The target was a VOC family protein from Pseudomonadota, or possibly one domain of it: MLAYVTVGTNDLERARGFYRELFALIGVRETFERYDGRYVGFGTEEGVWRFGVAEPYEGGEAHPGSGIMAAIEASDPAQAKALYDKAIELGAICDGPPGPRLKGAVTCAYVRDLDGNKLNFFCHGSEG

The starting design was a 70-residue minibinder: MEERLKEVFREFAKEEFDKNGEYVVSVFPLEEGKYRGYLVEVFRVSDGEIALFLMSAENAEKILEAVEAQ

Modelled complex:
Amino acid sequence: MLAYVTVGTNDLERARGFYRELFALIGVRETFERYDGRYVGFGTEEGVWRFGVAEPYEGGEAHPGSGIMAAIEASDPAQAKALYDKAIELGAICDGPPGPRLKGAVTCAYVRDLDGNKLNFFCHGSEG
Amino acid sequence: MEERLKEVFREFAKEEFDKNGEYVVSVFPLEEGKYRGYLVEVFRVSDGEIALFLMSAENAEKILEAVEAQ
Repeated sequence: MLAYVTVGTNDLERARGFYRELFALIGVRETFERYDGRYVGFGTEEGVWRFGVAEPYEGGEAHPGSGIMAAIEASDPAQAKALYDKAIELGAICDGPPGPRLKGAVTCAYVRDLDGNKLNFFCHGSEG
Repeated sequence: MEERLKEVFREFAKEEFDKNGEYVVSVFPLEEGKYRGYLVEVFRVSDGEIALFLMSAENAEKILEAVEAQ
């Protein structure tokens, strides 16, 4: 069962700082670390670790997730906007401001993190 | 549930990513402790790009209801 999404970085301390502050808004914290700190996982006390941040391991270089988007669920449109606003404050680049999709069935907001990885903050509904 | 989610996310991918793309959408029910939800994987055939959505069963139901009411 695929339960985890991993994004890459060339600067692990910068990336983990970004995600630490972002995920604090939704009660998600660092819960996993491996490979002498080159892999950091985020989750909750009782949940499985679901989001990882890693430096490239062998001879590779982290590139923006060409073809991978990680969607982060928010509880409602206000939380989706709060995650978006925080990401921008932390230095992320807007890739699509919060707004309705599927004729209002969902709200989506898109950013690229400090390493260019695509993120989508989404939830059901579209009311503000 | 899974088949309805596949259809919705296939439409979502064409709207949000590539209108002309061909997508394979897979939906996996998840039960971990108290959590009930779905992992939705949207795979673009032409180049293998993947979007992953992990959502609660409550949110999945609300999305389906909203789409079907339209």

The site lay mainly on the target's strands. It included the hydrophobic V5, M69, A71, V106 and F122, the charged R50, E73 and R101, and the polar rings of Y110 and H124. Target loops supplied M1, Y4, G67, L102 and K103.

None of these binders was made or assayed, so every structure and outcome is a computed prediction. Each round applied one or more replacements to the template, the best design so far.

## Round 1: K62T

The replacement K62T, in the binder's second helix, scored level with the starting design. The new threonine lay against target H124, but the start had no reliably modelled placement to compare it with. The template kept its lysine.

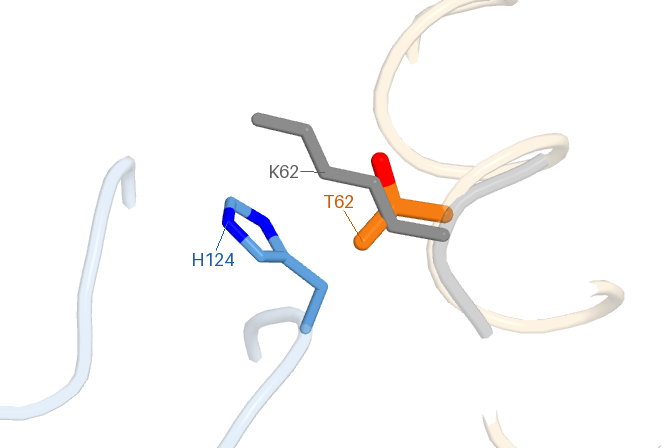
Binder replacement K62T and target H124, with the old side chain gray, the new one orange and the target residue blue. These views use one predicted model apiece and draw its polar contacts as dashes; the description keeps to bonds found in a majority of the models.

## Round 2: Y35F, E49Q and I63T

Combining Y35F in the second strand, E49Q in the third and I63T in the second helix gave a poorer predicted binder. Neither design could be placed on the target with confidence, so contacts offered no explanation. The variant was set aside.

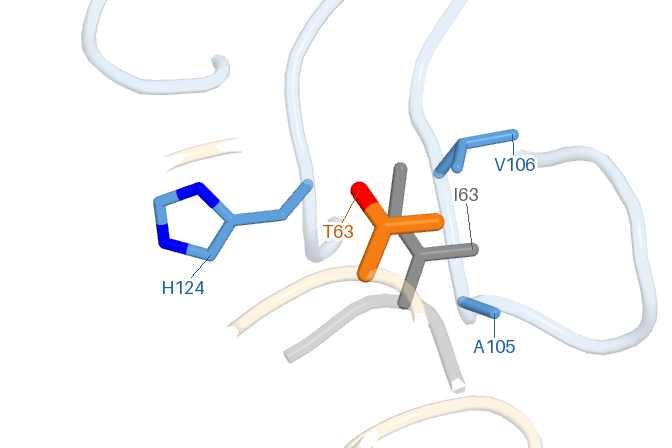
Binder replacement I63T with target A105, V106 and H124.

## Round 3: S56R

S56R, in the third strand, was expected to enhance affinity and entered the template. The binder now had a defined placement, with the backbone of R56 hydrogen-bonded to target E73. A positive charge near that glutamate may have helped, although the bond itself did not require an arginine side chain.

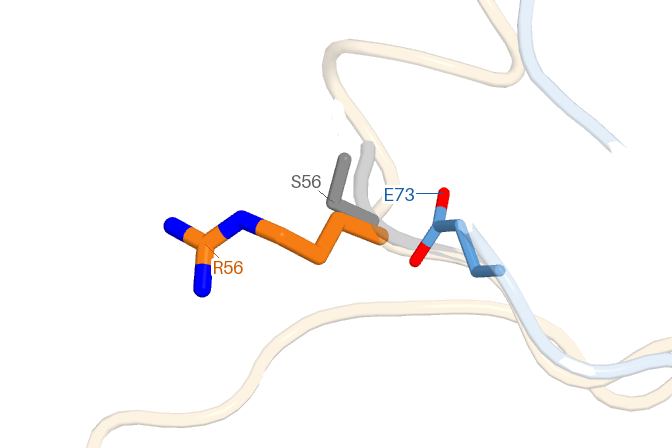
Binder replacement S56R with target E73.

## Round 4: E49F, I50T and N59T

E49F and I50T in the third strand, with N59T in the second helix, scored above the template and were carried forward. Binder position 49 gave up a salt bridge to target K118, but its new ring reached target M69 as well as G67. Binder T50 preserved the backbone pairing with those two residues. Binder T59 kept a hydrogen bond to target E73 and pressed against it, while losing the bond to H124. Elsewhere, binder F12 left target R101.

Covering a methionine with an aromatic ring plausibly outweighed the losses, though the gain belonged to the three replacements together.

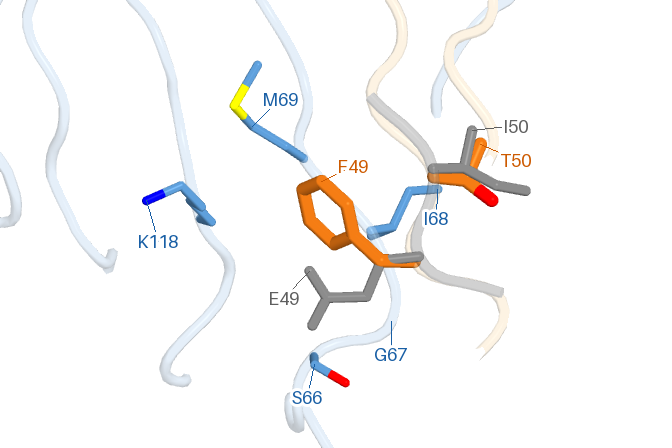
Binder replacements I50T and E49F with target S66, G67, I68, M69 and K118.

## Round 5: E32A, F53V and K62L

A variant with E32A in the first strand, F53V in the third and K62L in the second helix was inferior by the score and was dropped. The alanine lost a salt bridge to target R50 and only grazed target L2. The valine still met target A71 and F122 but fell short of M69, while the leucine stayed against target H124. Either the missing charge pair or the reduced hydrophobic cover could have been responsible.

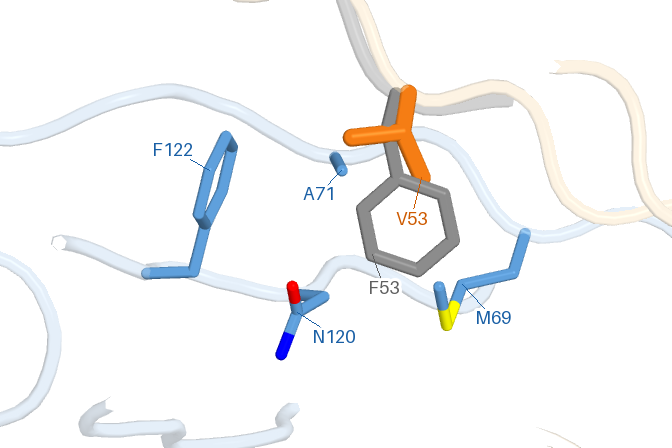
Binder replacement F53V with target M69, A71, N120 and F122.

## Round 6: E32T and Y35V

E32T and Y35V, in the first and second strands, scored below the template and were not kept. Both positions faced target R50. Threonine exchanged the salt bridge for a hydrogen bond and packing, and valine hardly reached the arginine on which tyrosine had rested. A carboxylate and an aromatic ring both suit arginine's flat, charged tip, and the smaller pair probably suited it less.

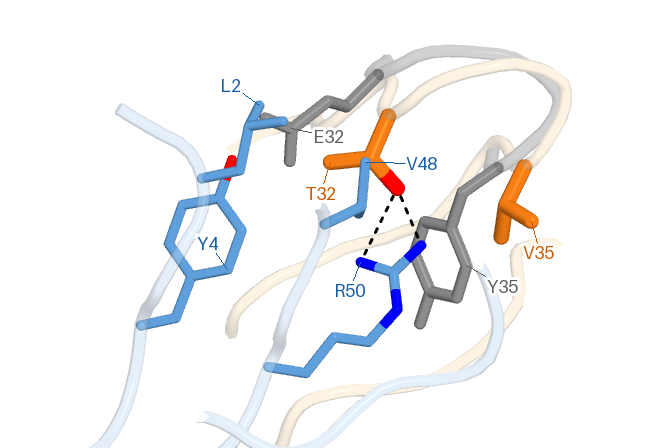
Binder replacements E32T and Y35V with target L2, Y4, V48 and R50.

## Round 7: E15K and R56Y

Together, E15K in the first helix and R56Y in the third strand were expected to reduce affinity sharply. Binder E15 had accepted a hydrogen bond from the backbone of target L102, which lysine could not do. Tyrosine retained the backbone bond to target E73 but lost the salt bridge that R56 made in this template. Both polar pairings may have mattered, and the template stood.

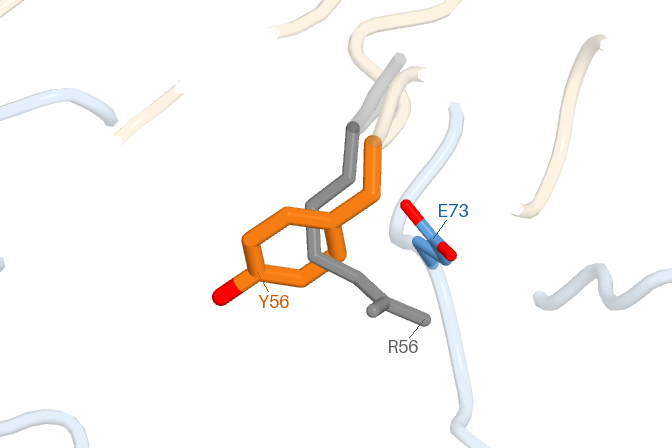
Binder replacement R56Y with target E73.

## Round 8: F9M and E11A

F9M and E11A, both in the first helix, produced a better predicted binder, which became the template. Binder position 9 had no persistent contact with the target in either form, and position 11 only brushed target L102 before and after. The contacts did not explain the gain.

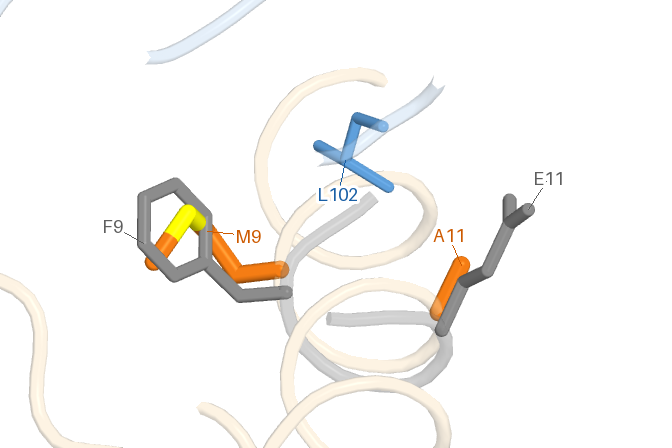
Binder replacements E11A and F9M with target L102.

## Round 9: L39V and F49V

With L39V in the second strand and F49V in the third, the design scored below the template and was discarded. Binder position 39 lost its hold on target Y4, as did the unchanged L54. Binder V49 merely skimmed target S66 and G67, where phenylalanine had covered G67 and M69. Valine is hydrophobic, but it appeared too short to fill these spaces.

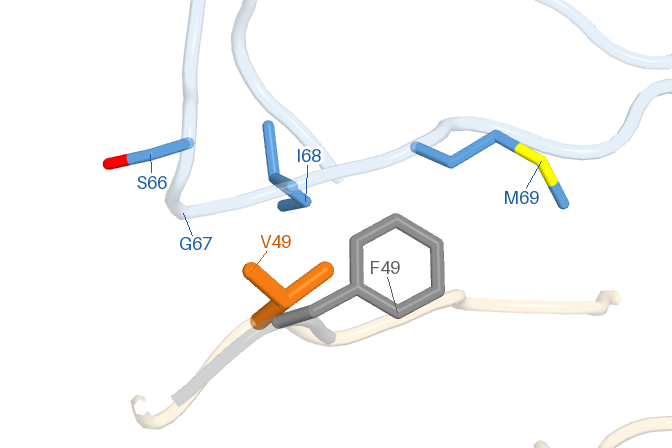
Binder replacement F49V with target S66, G67, I68 and M69.

## Round 10: F17L

The single replacement F17L, in the first helix, was expected to reduce affinity. Phenylalanine had rested on target M69, whereas leucine scarcely reached it. Methionine's polarizable sulfur interacts well with aromatic rings, and with no other replacement present, the loss of this packing was the likely cause. The template kept F17.

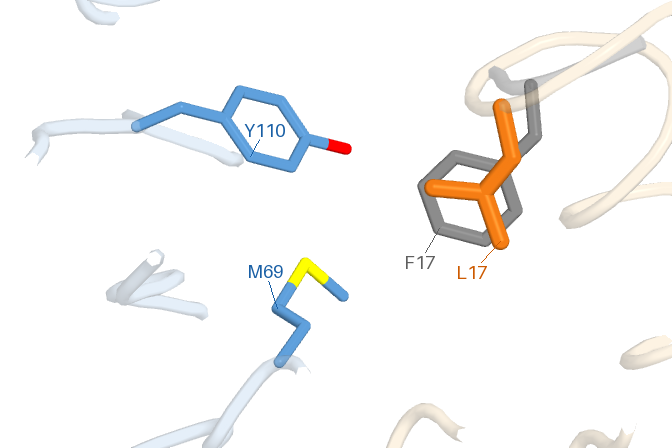
Binder replacement F17L with target M69 and Y110.

## Round 11: F17L and F49I

Pairing F17L with F49I in the third strand gave a far poorer predicted binder, which was not retained. Both phenylalanines had lain against target M69, with F49 also covering target G67, and neither substitute held a lasting contact. The drop exceeded that for F17L alone, suggesting that the ring at position 49 made its own contribution.

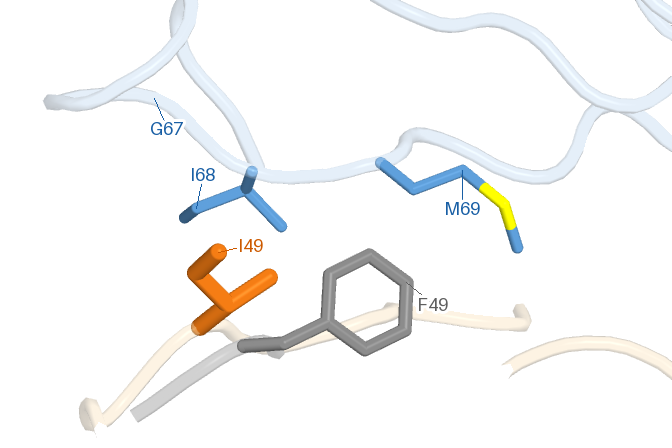
Binder replacement F49I with target G67, I68 and M69.

## Round 12: E16T and Q70I

E16T in the first helix and Q70I at the binder's C-terminus scored far below the template and were rejected. Binder E16 had formed a salt bridge with target R101 and a hydrogen bond with Y110, while threonine only leaned on Y110. Isoleucine still touched target K103 but could not reproduce glutamine's hydrogen bonds to the backbone of L102 and K103.

Binder F12 gained packing with target R101 and V106, and binder E15 with R101, but this apparently did not repay the lost polar bonds.

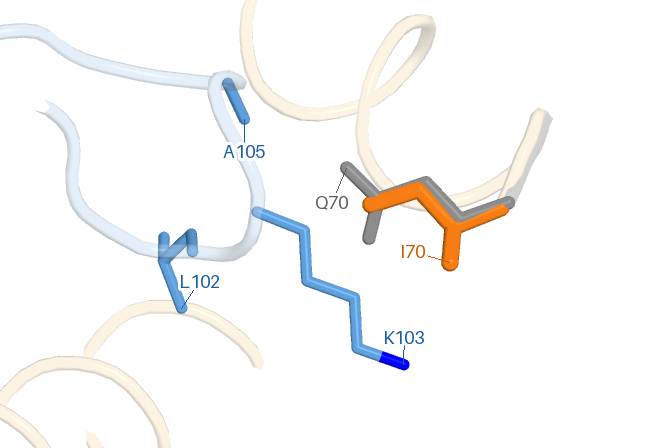
Binder replacement Q70I with target L102, K103 and A105.

## Round 13: E16D, L30G and L52S

E16D in the first helix, L30G in the first strand and L52S in the third were far inferior by the score, leaving the template unchanged. Aspartate preserved the bonds to target R101 and Y110. Glycine nearly lost contact with target M1, and serine kept its backbone pairing with target M69 and A71 but no longer covered Y4 and V5.

The effects spread along the binder: E32 left target M1, L54 left target Y4, and R56 lost its salt bridge to target E73, although E15 gained contact with target R101. Removing both leucines may have loosened the binder's sheet, especially as glycine favors strands poorly.

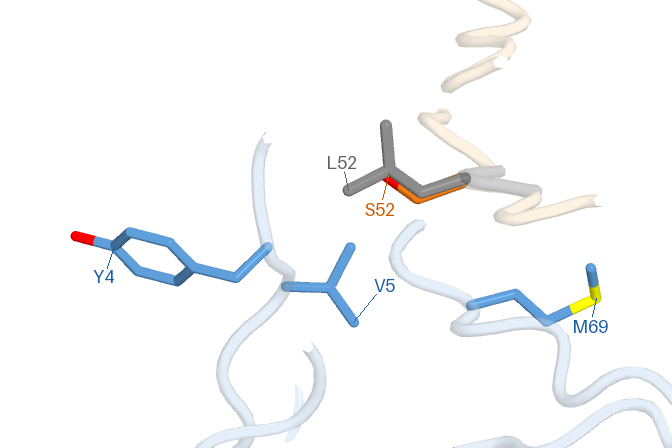
Binder replacement L52S with target Y4, V5 and M69.

## Round 14: V42I and V45K

V42I in the second strand and V45K in the following loop were superior by the score and joined the template. Neither position engaged the target steadily before or after. An effect on the binder's own fold was possible, but the contacts gave no reason for the result.

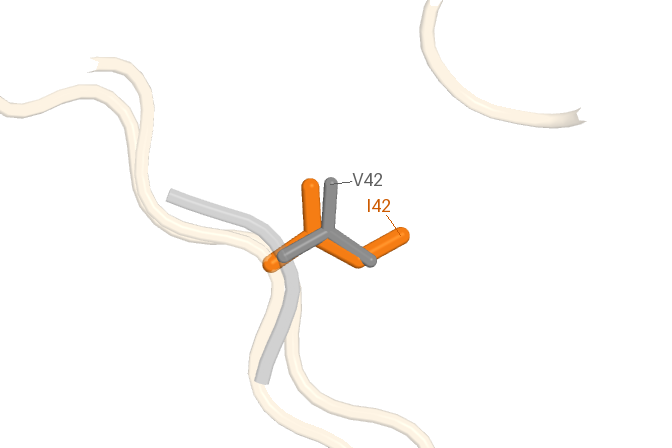
Binder replacement V42I, with no target residue near enough to be drawn.

## Round 15: E15Q and V67I

E15Q in the first helix and V67I in the second left predicted affinity about the same and were not adopted. Glutamine stayed against target L102 but lost the hydrogen bond to its backbone. Isoleucine settled onto target L102 and A105, which valine had only grazed. The loss and the gain may have cancelled.

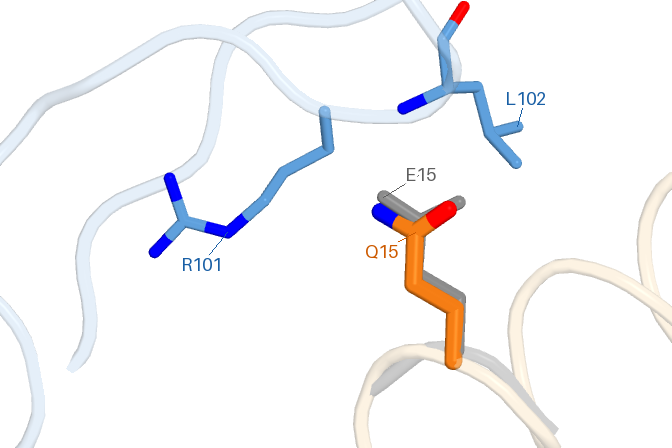
Binder replacement E15Q with target R101 and L102.

## Round 16: F12N, F17K and L52I

F12N and F17K in the first helix, with L52I in the third strand, were expected to reduce affinity greatly and were dropped. The variant no longer had a dependable placement. In the template, binder F12 had covered target L102 and C108, F17 had met target M69, and L52 had rested on target Y4 and V5. Presenting polar side chains to hydrophobic patches was a plausible cause, though no replacement was isolated.

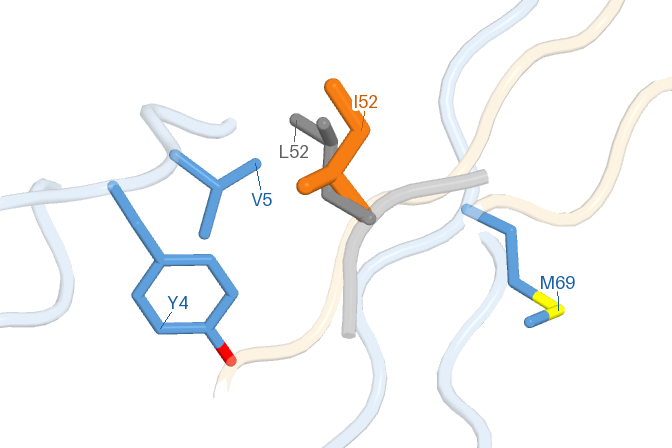
Binder replacement L52I, with the variant laid onto the earlier design's pose, and target Y4, V5 and M69.

## Round 17: F49M

F49M alone, in the third strand, scored below the template, so phenylalanine stayed. Methionine kept the contact with target G67 but missed M69. Elsewhere, binder E16 gained packing with target Y110 and binder V67 with target L102, while binder E15 lost its packing with L102. Like valine and isoleucine before it, methionine suggested that hydrophobicity alone was insufficient here without the reach of a broad ring.

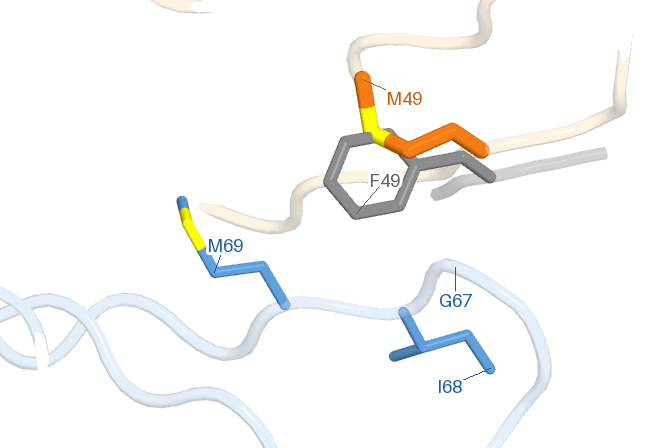
Binder replacement F49M with target G67, I68 and M69.

## Round 18: V8L, F12L and L52S

V8L and F12L in the first helix, with L52S in the third strand, scored about even with the template and were not carried forward. Binder L12 kept target L102 but lost C108, while the longer L8 closed onto L102. Binder E15, E16 and V67 gained packing with target R101, Y110 and L102, respectively, perhaps in compensation.

This time binder S52 retained contact with target Y4 and V5 along with its backbone pairing. The large drop in round 13 therefore could not be assigned to serine alone.

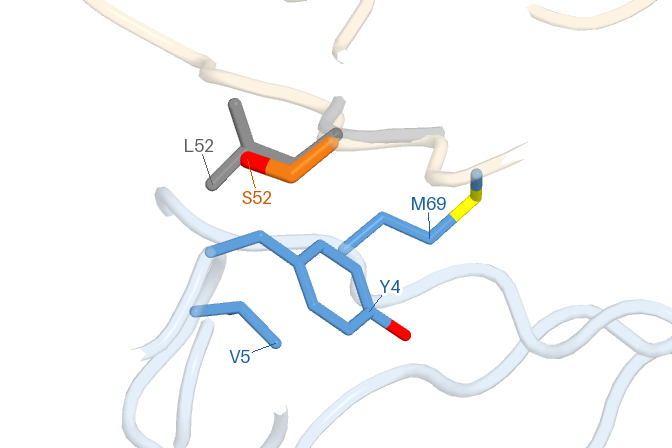
Binder replacement L52S with target Y4, V5 and M69.

## What the predictions favored

The best design was the template formed in round 14: MEERLKEVMRAFAKEEFDKNGEYVVSVFPLEEGKYRGYLVEIFRKSDGFTALFLMRAETAEKILEAVEAQ

It carried F9M, E11A, V42I, V45K, E49F, I50T, S56R and N59T, scored far above the start and had a confidently predicted interface.

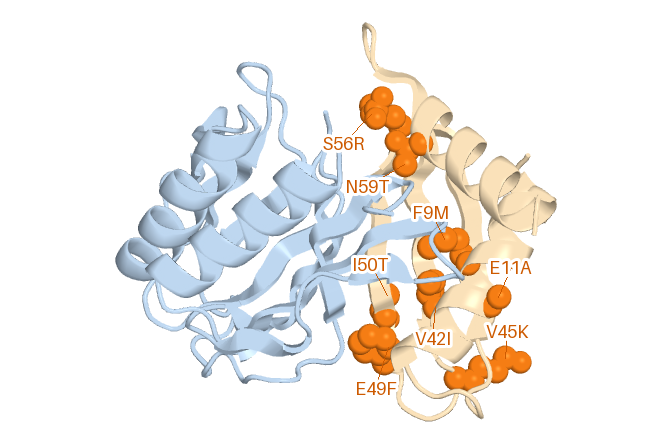
The whole final complex, with the target pale blue, the binder pale orange and side chains that differ from the start as orange spheres.

The predictions favored a binder strand paired with target G67, M69 and A71 through the backbone of positions 50 and 52, surrounded by large hydrophobic side chains. The clearest preferences, each supported by a single replacement, were for phenylalanine at binder positions 17 and 49, against target M69. Binder F53 extended this cover to target A71 and F122, while binder L39, L52 and L54 met target Y4, and binder F12 met target L102.

Around that core, the favored design had complementary polar groups, although the evidence came mostly from combined replacements. Binder position 16 offered an acid to target R101 and Y110, position 56 offered arginine to target E73, and binder E15 and Q70 hydrogen-bonded to the backbone of the target's L102–K103 loop. The predictions generally disfavored removing several of these polar partners together, putting polar residues in place of the first helix's rings, or shrinking the side chains around target M69.